The target is a grass (Poaceae) protein annotated as Aspergillus nuclease S1, with the sequence: MHDKLSFTGDCHDTKGNKDVCVVGAINNYTAALEDPSSPYDRTESLMFLAHFVGDVHQPLHCGHVDDLGGNTIKLRWYRRKSNLHHVWDSDVITQAMKDFYNRDQDTMIEAIQRNITEEWSSEEKQWEACGSQTKITCAEKYAKESALLACDAYEGVEEGDTLRDEYYFRALPVVEKRIAQGGVRLAVILNQIFSGKNSRLQSM

The starting binder is a nanobody, numbered sequentially along its chain: EVQLVESGGGLVQTGDSLRLSCAASGSLFNAKQMAWFRQAPGKQRELVARVLGDGNIKYADFAKVRFTISRDTAKQTVYLQMSSLRPEDTAVYYCAVVKNSRSYWGQGTQVTVSS

Computed backbone of the complex, before any changes:
Amino acid sequence: MHDKLSFTGDCHDTKGNKDVCVVGAINNYTAALEDPSSPYDRTESLMFLAHFVGDVHQPLHCGHVDDLGGNTIKLRWYRRKSNLHHVWDSDVITQAMKDFYNRDQDTMIEAIQRNITEEWSSEEKQWEACGSQTKITCAEKYAKESALLACDAYEGVEEGDTLRDEYYFRALPVVEKRIAQGGVRLAVILNQIFSGKNSRLQSM
Amino acid sequence: EVQLVESGGGLVQTGDSLRLSCAASGSLFNAKQMAWFRQAPGKQRELVARVLGDGNIKYADFAKVRFTISRDTAKQTVYLQMSSLRPEDTAVYYCAVVKNSRSYWGQGTQVTVSS
Repeated sequence: MHDKLSFTGDCHDTKGNKDVCVVGAINNYTAALEDPSSPYDRTESLMFLAHFVGDVHQPLHCGHVDDLGGNTIKLRWYRRKSNLHHVWDSDVITQAMKDFYNRDQDTMIEAIQRNITEEWSSEEKQWEACGSQTKITCAEKYAKESALLACDAYEGVEEGDTLRDEYYFRALPVVEKRIAQGGVRLAVILNQIFSGKNSRLQSM
Repeated sequence: EVQLVESGGGLVQTGDSLRLSCAASGSLFNAKQMAWFRQAPGKQRELVARVLGDGNIKYADFAKVRFTISRDTAKQTVYLQMSSLRPEDTAVYYCAVVKNSRSYWGQGTQVTVSS
């Protein structure tokens, strides 16, 4: 008798524990930047904060521990060897720049920025909102969003597969939206940290 | 519920033209992103053209010269005008949208180009 129901628990179970580390890092660097007496270098703290806010918005950074967020799932991206984590880190973006943005990162960034004010204008305010708690819980919200999106990233993928136009079509809108959300939310965090208290950090 | 309905396929000869239609109904009636894909026998489904929410259009290389996509933005209906058809264009043509990280597909319309 089959008693093995196909669990989506790994995809819908937030006990994978990867999001805890990224959330903690975001909270720590935010606190370091808010504390003028912090021993941490403020430029370095800012760079790490921006990096980790970006990371938490890549769905597979909050993927399953057992496959290292898809790093161990070997496959082909079109004709090239890759892995599922690398597809979401790099391959989708590189393909999109070639196909739609004249191989130019600034053109892609401008298109995403325009979508924030146009396509996503009704959602952008909701992206800025945290729950009823401090901005530290905002990082947890972002991680939970990515964990749920990771389920969709894993959907239908087996080791040895070739991911091409169909997967790309599904993944690209998610990648672009998560980049947009990351940028908006980073700005919110930075505005909260630097509400006129230390404008010297904002001069760069 | 999402419904995508393709129409306009058929049997034609090399050099002929066809116009395909795709209409979205239900919860995706206002969908801003639609695409045409095709799947030839024994091959993976491949993109033909994508219409983005901002109206930008992208074509696959094989489609740039011979195919034209257009959109009725009020109705979220997309058309694919195919001209100078060749036997290698024989495929099932699918309309697709993305919602909540998932793709939704019509049933497809068969285009067969005889030599």

The site is largely helical, with the target's hydrophobic Phe100, Phe169, Leu172 and Pro173 lying among acidic residues such as Asp99, Glu119, Asp152, Asp165 and Glu166. At the outset, binder residues Ala35, Phe37, Ala96 and Val98 gather around Phe169, CDR2 reaches Phe100, and CDR3 forms a salt bridge to Asp152. All structures and effects described here are computed predictions of the interface, not measurements. Each design is built on and compared with the baseline, the best sequence up to that point.

The first design, D54G, removes a CDR2 side chain that only grazes the target's Asn115. It is predicted to strengthen binding greatly and becomes the baseline. Gly54 makes no lasting contact, but the binder's Arg50 gains a hydrogen bond to the target backbone at Phe169. Shedding a negative charge near an acidic surface, or freeing the loop backbone, may let CDR2 settle better.

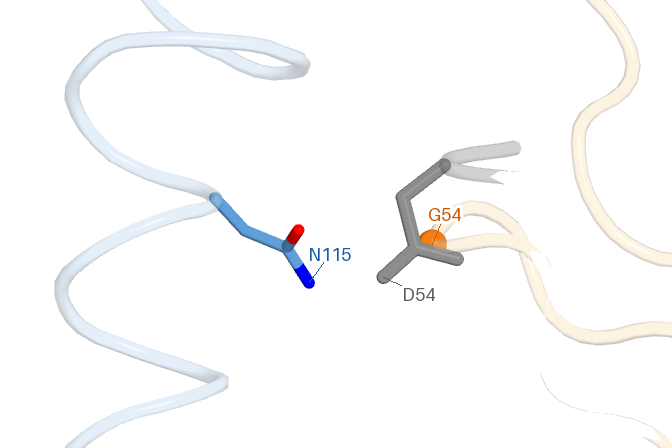
D54G near the target's Asn115, with the old side chain gray, the new residue orange and the target blue. Dashes in these pictures mark polar contacts in a single prediction; the text follows the consensus of the predictions, so the two can differ.

K32R/S101Y alters CDR1's Lys32, which rests on the target's Glu119, and CDR3's Ser101, which rests on its Asp152. Predicted binding is essentially unchanged, so the baseline stays. Arg32 adds a salt bridge to Glu119, and the tyrosine lies against the target's Leu149, Val174 and Lys177, yet these contacts bring no net advantage.

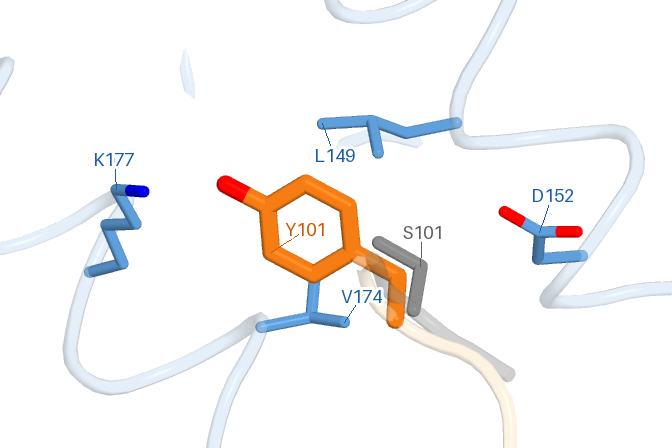
S101Y with the target's Leu149, Asp152, Val174 and Lys177.

In Q33L/G53S, the binder gives up Gln33, which contacts the target's Pro173, and Gly53, which skims its Glu119. The pair is predicted to weaken binding and is dropped. Leu33 meets the target's Phe100 and Phe169, and Ser53 brushes Phe100, but the nanobody shifts. Its Lys32 finds new partners, while framework residues Gln44 and Leu47 lose hydrogen bonds to the target's Arg164 and Asp165, perhaps outweighing the gains.

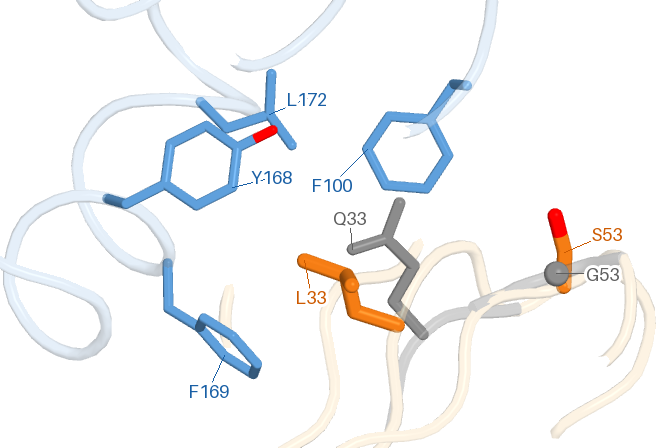
Q33L/G53S with the target's Phe100, Tyr168, Phe169 and Leu172.

A96R/S101Y replaces the binder's Ala96, which sits against the target's Phe169, and again the serine beside Asp152. This design is predicted to diminish binding severely and is discarded. No reliable bound arrangement emerges. Since the tyrosine was tolerated earlier, the likelier cause is a long, charged arginine forced into a tight hydrophobic space.

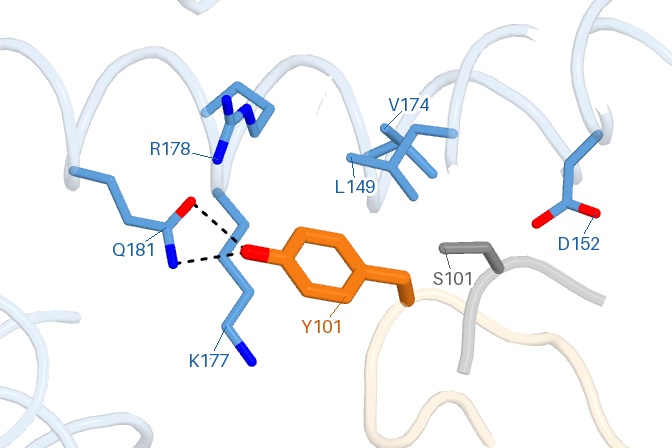
S101Y amid target residues including Leu149, Asp152, Val174 and Lys177.

V98K changes a CDR3 valine that contacts the target's Phe169 and Pro173. The lysine is predicted to weaken binding sharply and is not kept. The complex can no longer be modelled with confidence, plausibly because a charge replaces a compact group suited to these nonpolar rings.

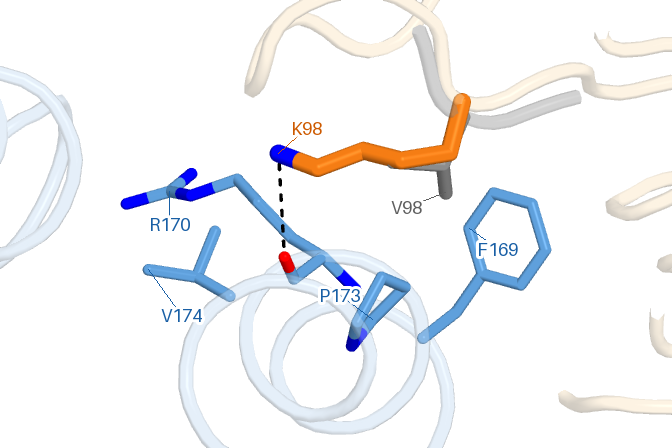
V98K with the target's Phe169, Arg170, Pro173 and Val174.

K32R alone revisits the lysine lying on the target's Glu119. Binding is predicted to hold steady, and the baseline stands. The salt bridge appears again, but an ion pair exposed to water may be worth little. The result also suggests that S101Y was roughly neutral in their joint design.

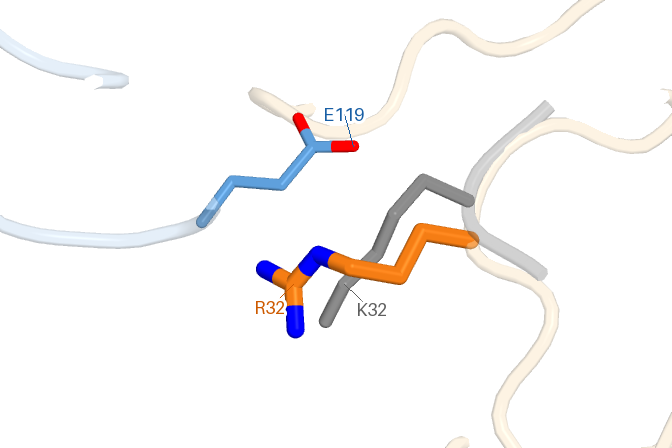
K32R beside the target's Glu119.

L52D/K58R changes two CDR2 residues that touch the target's Phe100, of which Lys58 also forms a salt bridge with its Asp99. Together they are predicted to diminish binding strongly, and both are set aside. In a shifted complex, Asp52 approaches the target's Glu176, while Arg58 contacts its Phe100 and Tyr101 but nears its Arg114. Either pairing of like charges could be costly, as could losing the leucine's hydrophobic contact.

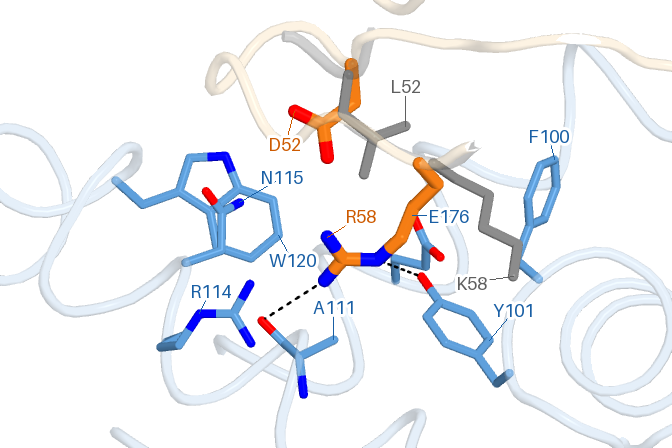
L52D/K58R amid target residues including Phe100, Tyr101, Arg114 and Glu176.

With I57T, a CDR2 isoleucine that hardly reaches the target's Phe100 becomes smaller and more polar. The change is predicted to weaken binding substantially, and isoleucine stays. Thr57 only skims the target's Asp99 and Phe100, but the binder's Lys32 leaves Glu119 and its Arg50 loses the hydrogen bond to Phe169. The effect seems indirect, perhaps reflecting a role for isoleucine in supporting the loop.

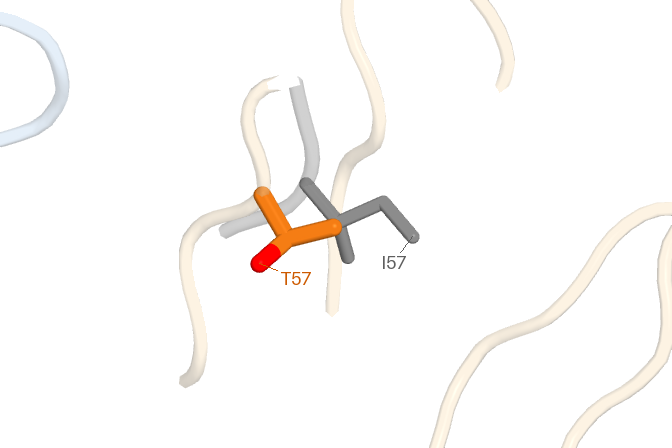
I57T, with no target residue near enough to be drawn.

Q33S/S101R shortens the glutamine on the target's Pro173 and lengthens the serine on its Asp152. The combination is predicted to diminish binding steeply and is abandoned. Without a dependable model of the complex, contacts cannot explain the loss or assign it to either change.

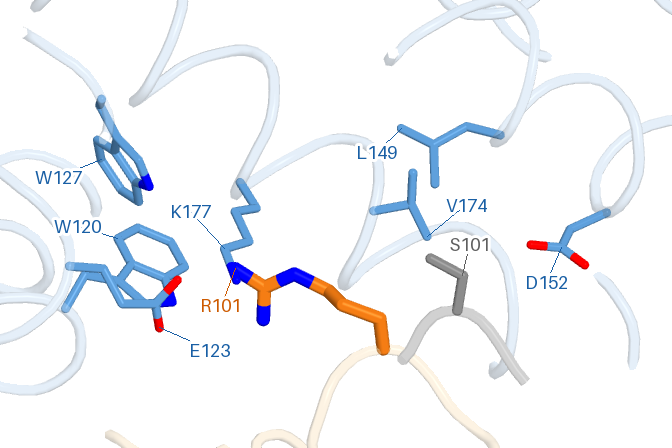
S101R amid target residues including Leu149, Asp152, Val174 and Lys177.

G53K/V98T alters the glycine near the target's Glu119 and the valine on its Phe169 and Pro173. This design is predicted to weaken binding, leaving the baseline in place. Lys53 scarcely reaches Glu119, Thr98 makes only faint contact with the two rings, and the binder moves, losing hydrogen bonds from its Gln44 and Arg50. Polarity at position 98 may again be unfavorable, although the lysine could contribute.

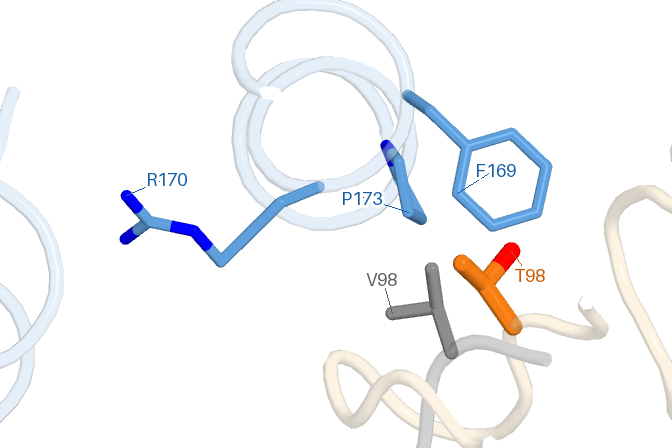
V98T with the target's Phe169, Arg170 and Pro173.

A35W/K58L replaces a CDR1 alanine facing the target's Phe169 and the lysine paired with its Asp99. It is predicted to diminish binding markedly and is not retained. Trp35 spreads across the target's Phe169, Leu172 and Pro173, and Leu58 meets its Phe100 and Tyr101. However, the binder is displaced, and its Phe37 and Leu47 lose packing against Glu166 and Asp165. The bulky indole may be wedging the surfaces out of register.

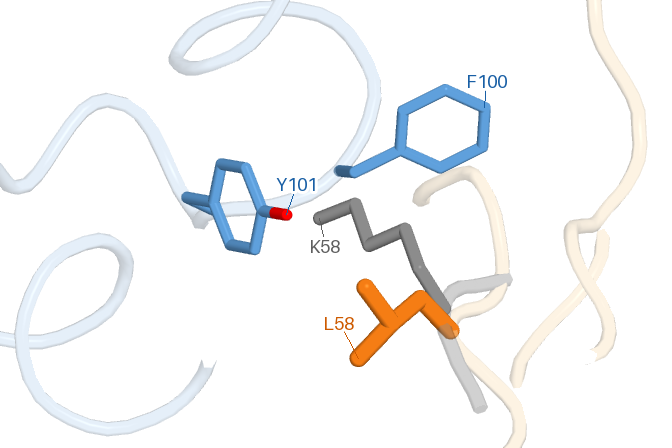
K58L with the target's Phe100 and Tyr101.

N100D places a charge on a CDR3 residue that just brushes the target's Asp152. Predicted binding stays about level, and the change is not adopted. The aspartate has no persistent partner, suggesting that this position contributes little.

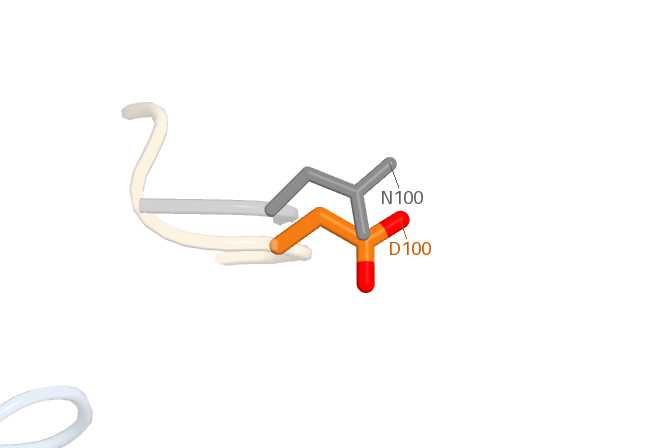
N100D, with no target residue within drawing range.

K58N/S103D exchanges the lysine on the target's Asp99 and Phe100, along with a CDR3 serine touching its Phe169. The pair is predicted to boost binding and joins D54G in the baseline. Asn58 keeps both neighbors without the salt bridge, while Asp103 contacts the target's Arg170 as well as Phe169. An acid beside that arginine may be favorable, though no salt bridge is modelled and neither change is tested alone.

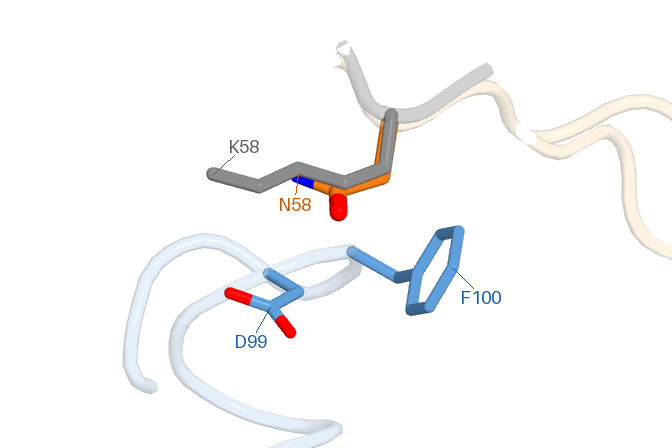
K58N with the target's Asp99 and Phe100.

A35Y puts an aromatic ring in place of the alanine against the target's Phe169. On its own it is predicted to weaken binding drastically, so alanine remains. No credible complex is obtained, which, together with the tryptophan design, suggests that there is little room here.

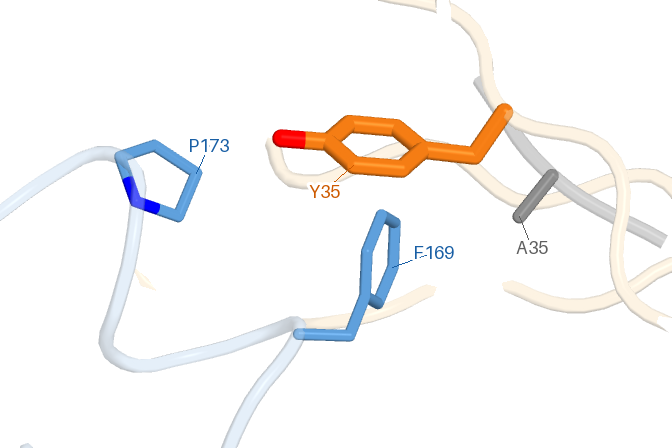
A35Y with the target's Phe169 and Pro173.

G53I/A96Y enlarges the glycine bordering the target's Glu119 and the alanine on its Phe169. These changes are predicted to diminish binding heavily and are rejected. The binder's placement becomes uncertain. Crowding at position 96 would fit the earlier arginine result, but every design replacing Gly53 also fares worse, so the cause is unresolved.

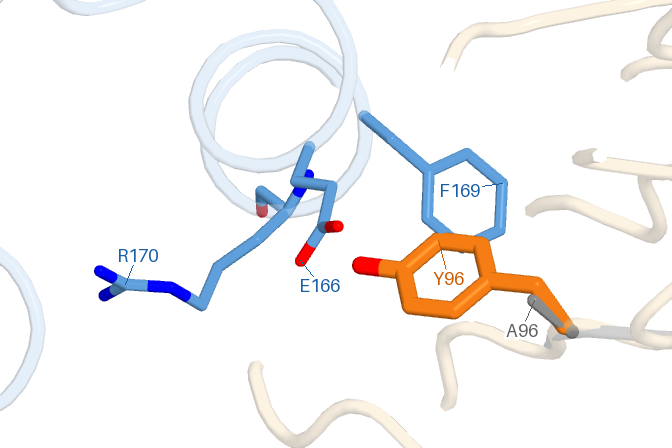
A96Y with the target's Glu166, Phe169 and Arg170.

R50G/L52I removes the arginine that contacts the target's Phe100, Phe169 and Leu172 and hydrogen-bonds to its backbone, and reshapes the leucine on Phe100. Binding is predicted to remain much the same, and the baseline is kept. Ile52 preserves the Phe100 contact, which Gly50 only grazes, and the binder's Asp103 leaves Phe169. Its Gln33 takes over the backbone hydrogen bond to Phe169, possibly compensating for the arginine.

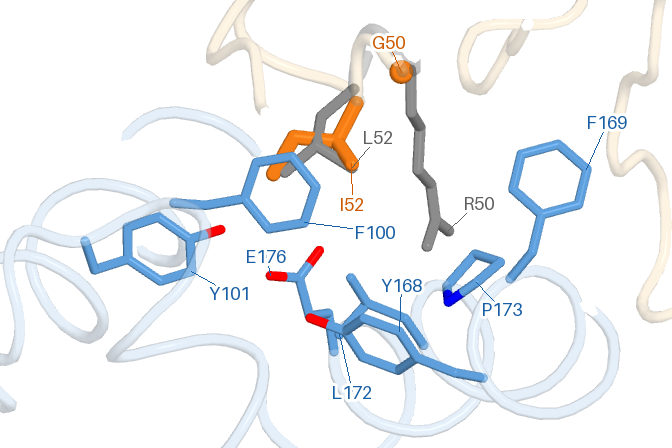
R50G/L52I amid target residues including Phe100, Phe169, Leu172 and Pro173.

The best design overall is D54G/K58N/S103D, which is predicted to strengthen binding greatly relative to the start and has a confidently modelled interface: EVQLVESGGGLVQTGDSLRLSCAASGSLFNAKQMAWFRQAPGKQRELVARVLGGGNINYADFAKVRFTISRDTAKQTVYLQMSSLRPEDTAVYYCAVVKNSRDYWGQGTQVTVSS

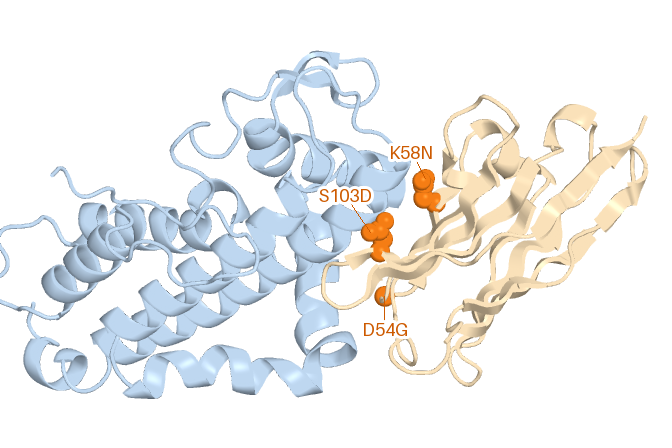
The final complex, with the target pale blue, the binder pale orange and the changed side chains as orange spheres.

The predictions favor a binder that surrounds the target's Phe169 with compact nonpolar side chains, Ala35, Ala96 and Val98, backed by Phe37, and that offers a hydrogen bond to its backbone from Arg50 or Gln33. In CDR2 they favor leucine or isoleucine at 52 against the target's Phe100, isoleucine at 57, glycine at 54 and, less certainly, at 53. Asn58 and Asp103 are favored as a pair. The best model also retains the binder's framework contacts with the target's Arg164, Asp165 and Glu166, and the salt bridge from its Arg102 to Asp152. The changes to avoid are bulk at binder positions 35 and 96, charge or polarity at 98, and like charges placed near the target's Glu176 or Arg114. Extra contacts bring no predicted gain in these designs when they come with a shift of the whole nanobody.